# Shaping a helical minibinder for a bacterial morphogenetic protein

Exposed nonpolar side chains gain from being covered, but neighbouring polar groups must give up water when a binder arrives. That was the chemical problem at this site on a morphogenetic protein from Gammaproteobacteria, where leucine, proline and aromatic rings lay among lysine, arginine and serine.

Target sequence: MKERPILFNTQMVKAILEGRKTQTRRIINPQPTFKENTGFHWKGYMYGIGSDYAETMHNFTNRNCPFGRVGDQLWVRETFAIVPETAYRHSEVNKLNHPNDQELSIIYKQGFHLSKSGFSWKPSIHMPRWASRILLEITNVRVERLTDISVKDALSEGIEHKSMNCPRHEFFQLWNSVYGDMAHEQNNWVWVVEFKQV

Starting binder, 77 residues: MRALSASSSAAASAMDLAAQELVQELMDAIEDGDADKLSPEEKEIYRAAIERLLRHSSSSDSSFRAWLRSLLERLAQ

Computed backbone of the complex, before any changes:
């Protein structure tokens, strides 16, 4: 069992904590190519010689997924701040005492609903392991084409039900806001990681 | 045959995996008025994420690329 970091922005952290987000999709770099008779070609290697499609996907994913395998854990890095330990003592603010300085505490941007004063939010990638409050266990890993995402899977990505639009459409809009207008039409191969909060 | 570079989750690979979230995080910081308080080192993290997205975006996707470049300009100030 191995433990690795993963970053989520504040809205995705909210979706995880609310139980809506149980999957995440990440683009594979460089993109693999798939050939029906020889399987995946990635970084000069071939996967799937002598195997059926399901075994090929399983072997490729288990060997190469940078997040790990089923049973491995992911500790979430999110936007945070360091404040005096005395700050917000009488407020509904999630705090964690600093292990090496009893005068300091960590607070999290997700769930902070007060006016910010006297501190600045720090990038998620700087969060130390001891400050992480969310531990995820990987329950499934796979490789998919992006546009194979189902309605159920799109909801599991943490899309909010704010409109009458199809959840798949909402997910593609989110994807395109990051990867470019119409980027979902490239139909890239993605890592799909399913998880549960530990 | 083992895939070489499974352990190549070096800084470049980590940034590839995180770039989407980091750009969204930067946009939140801009909206909240916090972007002016970023240190040069922190700004470099977001700049690297934006450059990763530019590298992986289609050259025909000019409006999105222009948006990403405007974010780079914002960070340079």
């Amino acid at each position: 069992m191995k433990e690795r970091p993963i970053l989520f922005n504040t809205q995705m952290v909210k979706a995880i904590l609310e139980g809506r987000k149980t999957q995440t999709r990440r683009i594979i770099n460089p993109q693999p190519t798939f050939k029906e008779n020889t399987g995946f070609h990635w970084k000069g290697y071939m996967y799937g010689i002598g195997s059926d499609y399901a075994e090929t996907m399983h072997n490729f994913t288990n060997r190469n997924c940078p997040f790990g395998r089923v049973g491995d854990q992911l500790w979430v890095r999110e936007t945070f701040a360091i404040v005096p330990e005395t700050a917000y003592r009488h407020s509904e603010v999630n705090k964690l005492n600093h292990p090496n300085d009893q005068e300091l505490s960590i607070i999290y941007k997700q769930g902070f609903h007060l006016s910010k004063s006297g501190f600045s939010w720090k990038p998620s990638i700087h969060m130390p392991r001891w400050a992480s409050r969310i531990l995820l266990e990987i329950t499934n890993v796979r490789v998919e084409r992006l546009t194979d995402i189902s309605v159920k899977d799109a909801l599991s990505e943490g899309i909010e039900h704010k409109s009458m639009n199809c959840p798949r459409h909402e997910f593609f809009q989110l994807w395109n806001s990051v990867y470019g207008d119409m980027a979902h039409e490239q139909n890239n191969w993605v890592w799909v990681v399913e998880f549960k909060q530990v | 045959m083992r895939a070489l570079s499974a352990s190549s989750s070096a800084a470049a690979s980590a940034m590839d995996l995180a770039a989407q979230e980091l750009v969204q995080e930067l946009m939140d910081a801009i909206e909240d008025g916090d972007a002016d308080k970023l240190s040069p080192e922190e700004k470099e993290i977001y700049r690297a994420a934006i450059e990763r997205l530019l590298r992986h975006s289609s050259s025909s996707d000019s409006s999105f690329r222009a948006w990403l470049r405007s974010l780079l300009e914002r960070l340079a100030q």

Every structure and binding effect described here was computed, not measured. Each step made replacements in the parent sequence, the best design up to that point.

## The helices and the N-terminal loop

The first step was M1R/E42H. Binder M1 had no lasting target contact, while E42 rested against target P123 and H126. The pair was expected to leave the complex about as stable as before, and the parent sequence stayed. The binder sat differently, with neither new residue steadily engaged, so the original contacts of E42 seemed dispensable.

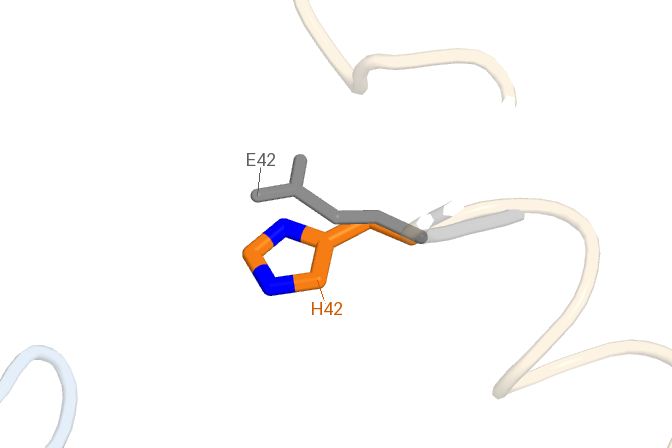
E42H, with the old binder laid onto the new pose and no target residue near enough to draw; close-ups show old side chains in gray, new ones in orange and target residues in blue. These views use one predicted model apiece and draw its polar contacts as dashes; only those that persist from model to model count as bonds in the text.

Q24V/H56M replaced binder residues touching target N9 and N29, respectively. The target was predicted to be held more tightly, and the variant became the parent sequence. In a shifted pose, both contacts survived, while V24 also reached target V178 and M56 reached target I27. Added nonpolar contact probably helped, though neither replacement could be credited alone.

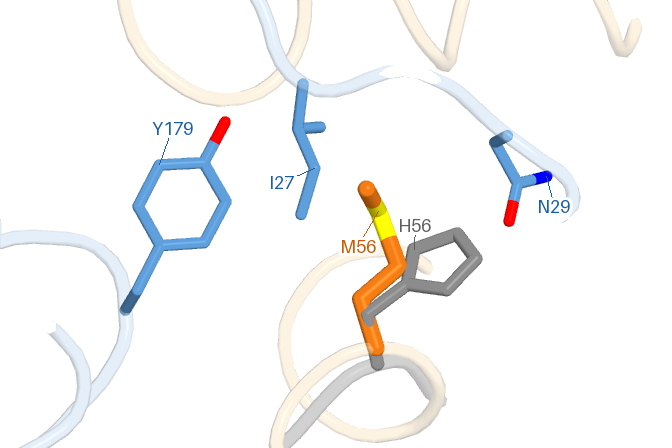
H56M beside target I27, N29 and Y179.

L53Y/F64W enlarged binder L53, which touched target Y179, and F64, which covered target V178, Y179 and G180. Predicted affinity fell, and the variant was dropped. Y53 hydrogen-bonded to the target backbone at V178 and Y179, while W64 traded V178 for S177. The pose shifted, perhaps to accommodate the extra bulk.

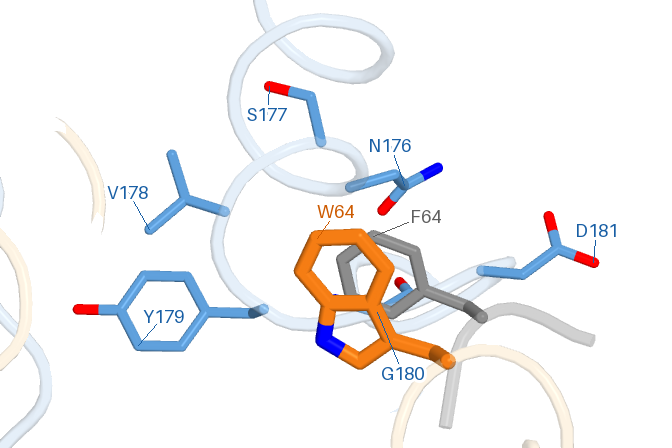
F64W near target residues N176 to D181.

In L4F/Y46W, the outgoing binder residues L4 and Y46 had touched target I125 and P123, respectively. The change was expected to weaken the complex greatly and was discarded. No reliable binding arrangement emerged, so crowding by the larger rings remained only a guess.

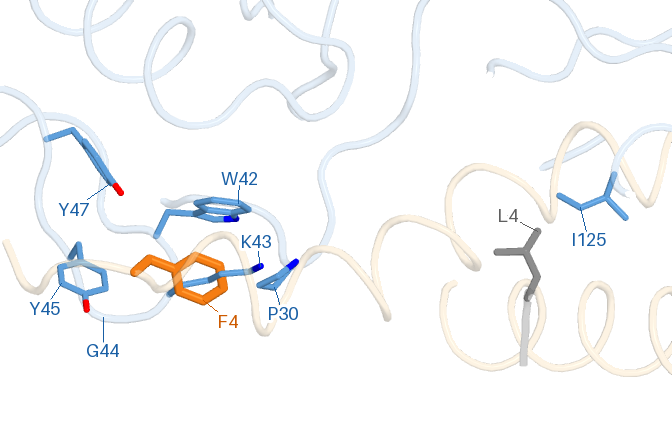
L4F laid onto the earlier pose, near target W42, Y45, Y47 and I125.

## Around the target's K122–H126 segment

A3P/E42D changed binder A3, which lacked steady contacts, and E42, which by now formed a salt bridge with target K122 and touched P123. The model suggested a tighter hold, and both replacements were carried forward. D42 kept the same partners and P3 gained none, so contacts did not explain the gain. A shorter acid or a stiffer loop may have reduced the cost of ordering the binder.

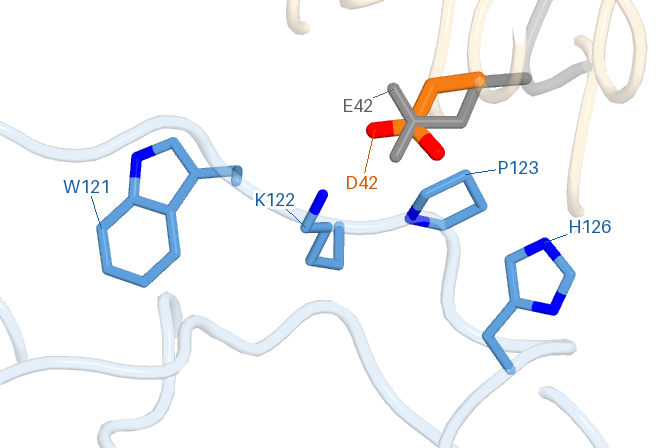
E42D beside target W121, K122, P123 and H126.

Next came A18T/I45V. Binder A18 only grazed target L7 and I125, while I45 lay against target P123 and H126. Computed affinity was lower, so the parent sequence stood. T18 met its neighbours more fully and V45 kept its partners, but binder Q20 lost target V178 and binder F64 lost target G180. The helices may have settled less favorably.

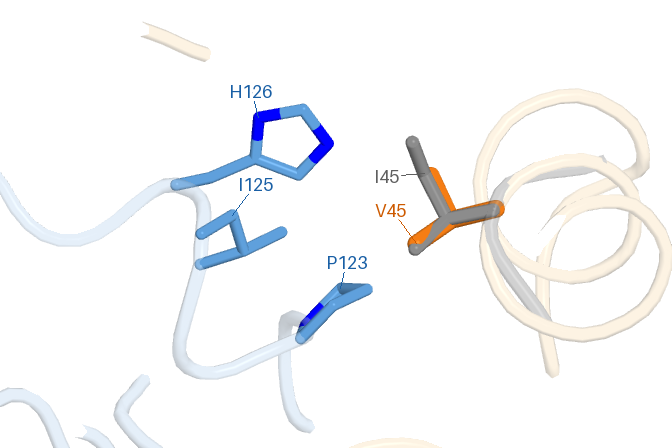
I45V beside target P123, I125 and H126.

Y46R/M56Q made polar replacements at binder Y46, on target P123, and M56, on target N29. A much weaker complex was expected, and the pair was rejected. The binder could not be placed with confidence. Aromatic rings stack well against proline, and losing that fit may have contributed.

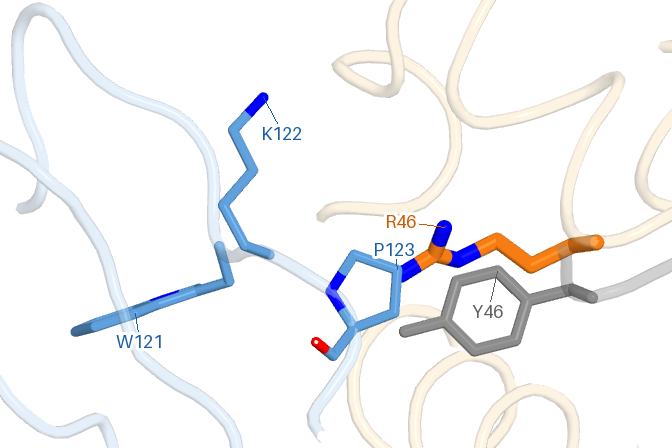
Y46R laid onto the earlier pose, near target W121, K122 and P123.

A18Y/F64M altered binder A18, still just brushing target L7 and I125, and F64, over target V178 to G180. The target was predicted to be held about equally tightly, so the parent sequence was retained. Y18 hydrogen-bonded to the backbone of target P5 and touched I6, L7 and F67, whereas M64 contacted only target Y179. A gain and a loss may have cancelled.

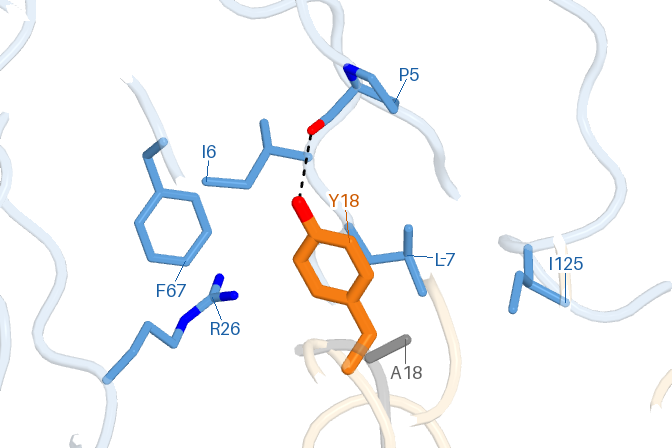
A18Y among target P5, I6, L7, R26, F67 and I125.

In E25H/Y46I, binder E25 had hydrogen-bonded to both the backbone and side chain of target S124, and Y46 had covered target P123. Predicted affinity dropped sharply, and neither replacement was kept. No dependable pose remained. Histidine would struggle to copy a carboxylate's hydrogen bonds, but removing the tyrosine could equally have been responsible.

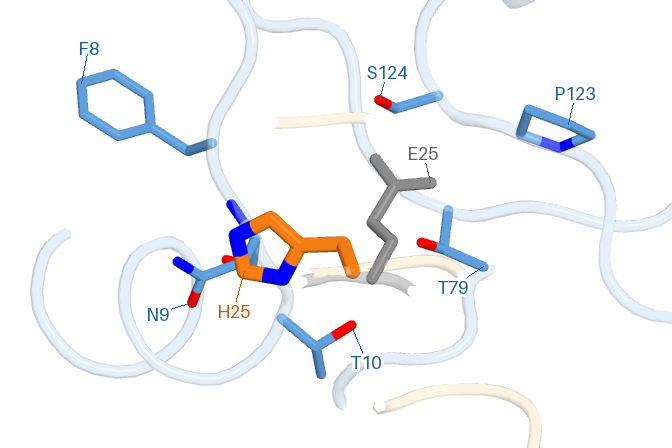
E25H laid onto the earlier pose, near target T79, P123 and S124.

## Helix 1 and its neighbours

L17M/E21F changed binder L17, which touched target P66 and F67, and E21. That glutamate lay against target L7, F8 and R26, hydrogen-bonded to N9 and its backbone, and formed a salt bridge with R26. The pair was expected to weaken the complex and was set aside. M17 met target R26 and F67, and F21 met target L7, M12 and R26. Nonpolar contact apparently could not repay the lost polar bonds.

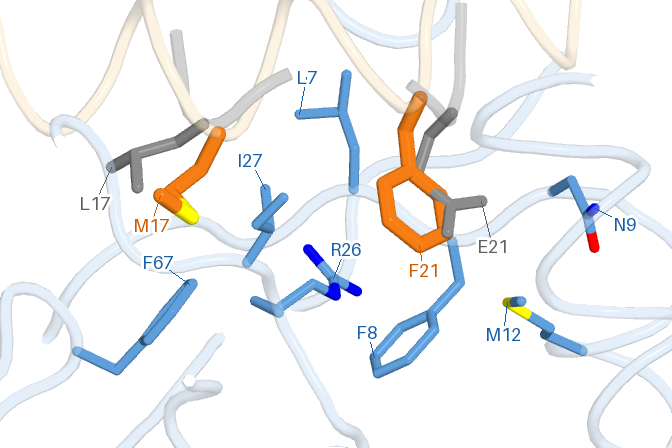
E21F and L17M near target L7, F8, N9, M12, R26 and F67.

E21Y/F64V replaced the same glutamate, along with binder F64 on target V178 to G180. A looser hold was predicted, leaving the parent sequence in place. Y21 touched target F8 and R26 without forming hydrogen bonds, and the smaller V64 missed target V178. Either loss could have mattered.

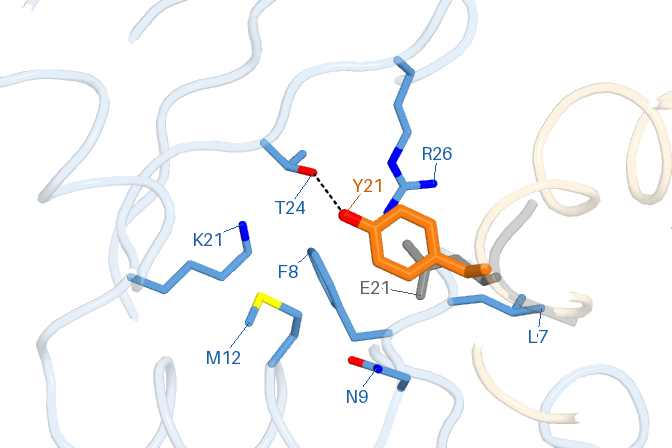
E21Y near target L7, F8, N9, M12 and R26.

D32Y/D42Q neutralized two binder acids: D32 paired with target K109, and D42 paired with target K122 while touching P123. Modelled affinity was far lower, and the variant was discarded. It yielded no trustworthy pose, suggesting that at least one of these salt bridges helped position the binder.

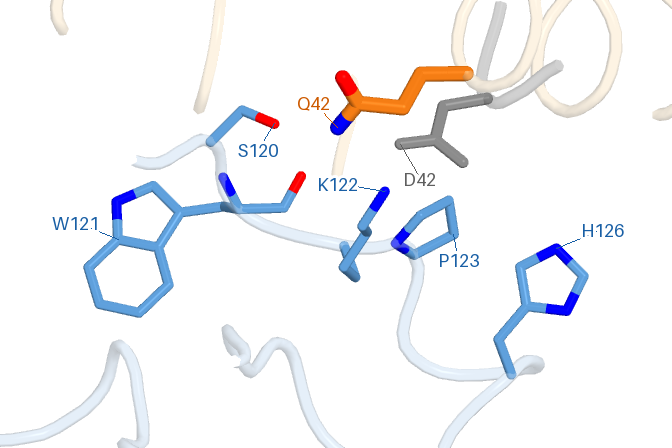
D42Q laid onto the earlier pose, near target K122, P123 and H126.

A11G/Q20P changed binder A11, a loop residue without steady contacts, and Q20, which touched target V178 and Y179. This pair was expected to strengthen the complex and entered the parent sequence. G11 remained unengaged and P20 touched only Y179. Binder L17 lost target F67, and binder E21 stopped nestling against target R26 but kept the salt bridge. These contacts did not explain the improvement, although proline may have reshaped the early part of helix 1.

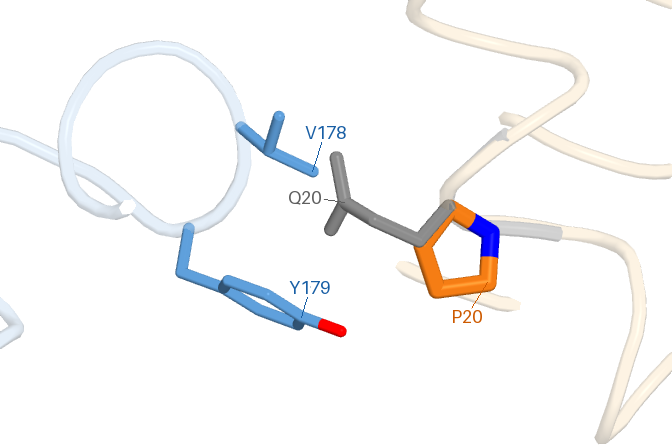
Q20P beside target V178 and Y179.

E21F/A35L replaced binder E21, still bonded to target N9 and R26, and A35, which had no persistent partner. The target was predicted to be held more weakly, and the change was not adopted. F21 touched target M12, R26 and V178, while L35 stayed unengaged. Binder D16 gained a hydrogen bond to target N29 and binder L17 regained target F67, but binder I45 and F64 lost target P123 and V178, respectively. Losing the glutamate's bonds was again the likely cost.

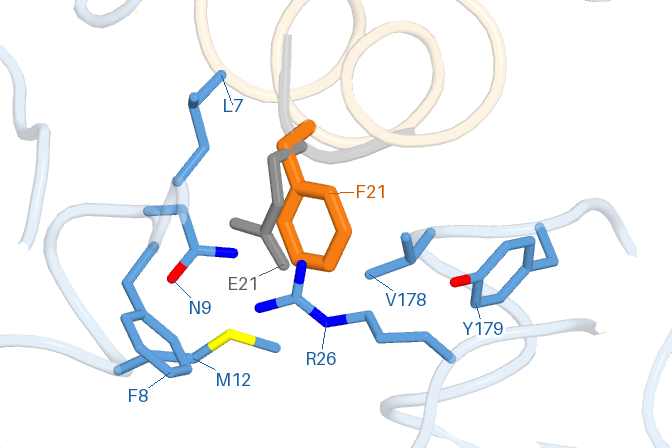
E21F near target F8, N9, M12, R26 and V178.

E21F/D28E removed that same link to target N9 and R26 and lengthened binder D28, which only skimmed target N9 and K109. Predicted affinity was lower, so the parent sequence stayed. E28 formed a salt bridge with target K109 and F21 touched target R26 and V178, while binder F64 lost V178. The new ion pair apparently could not compensate for the missing glutamate.

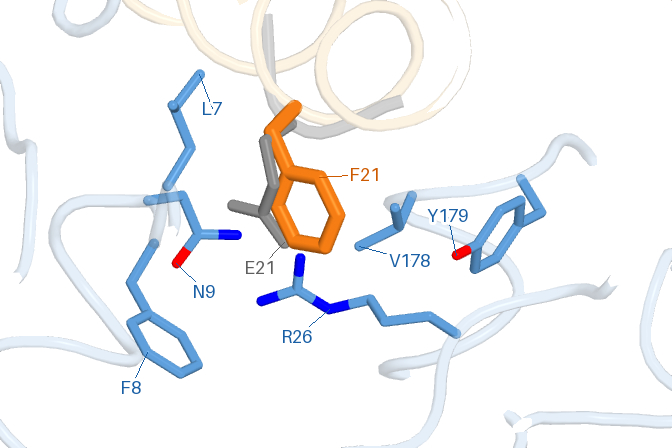
E21F near target L7, F8, N9, R26, V178 and Y179.

## The whole interface

The best design carried A3P/A11G/Q20P/Q24V/E42D/H56M. It was predicted to bind far better than the starting binder, with a confidently modelled interface.

Final sequence: MRPLSASSSAGASAMDLAAPELVVELMDAIEDGDADKLSPEDKEIYRAAIERLLRMSSSSDSSFRAWLRSLLERLAQ

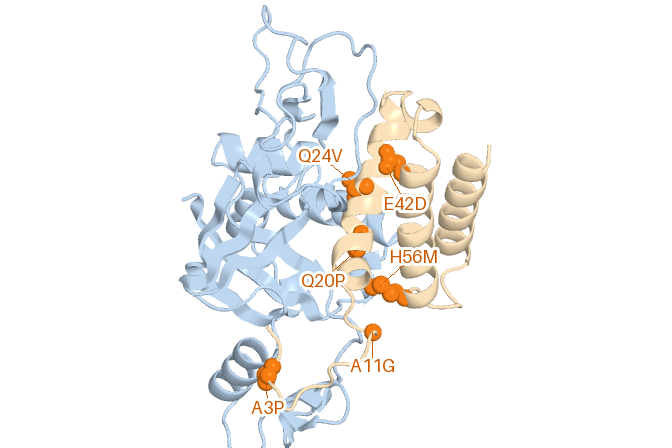
The final complex, with the target in pale blue, the binder in pale orange and side chains that differ from the start as orange spheres.

The predictions favored acids on the binder facing the target's polar groups: E21 at N9 and R26, E25 at S124, D32 at K109, D34 at K116 and D42 at K122. Between these, they favored nonpolar or aromatic cover, with binder L17 on target P66, L22 on L7 and I125, I45 and Y46 on P123, and F64 on V178 to G180. Compact binder residues P20 and V24 suited target Y179 and N9.

Because replacements came in pairs, individual roles remained inferences, and D34 and L22 were never varied. The predictions argued most consistently against aromatic residues at binder position 21 and against replacing Y46. They also disfavored neutralizing D32 and D42 together, or enlarging binder positions 53 and 64 together.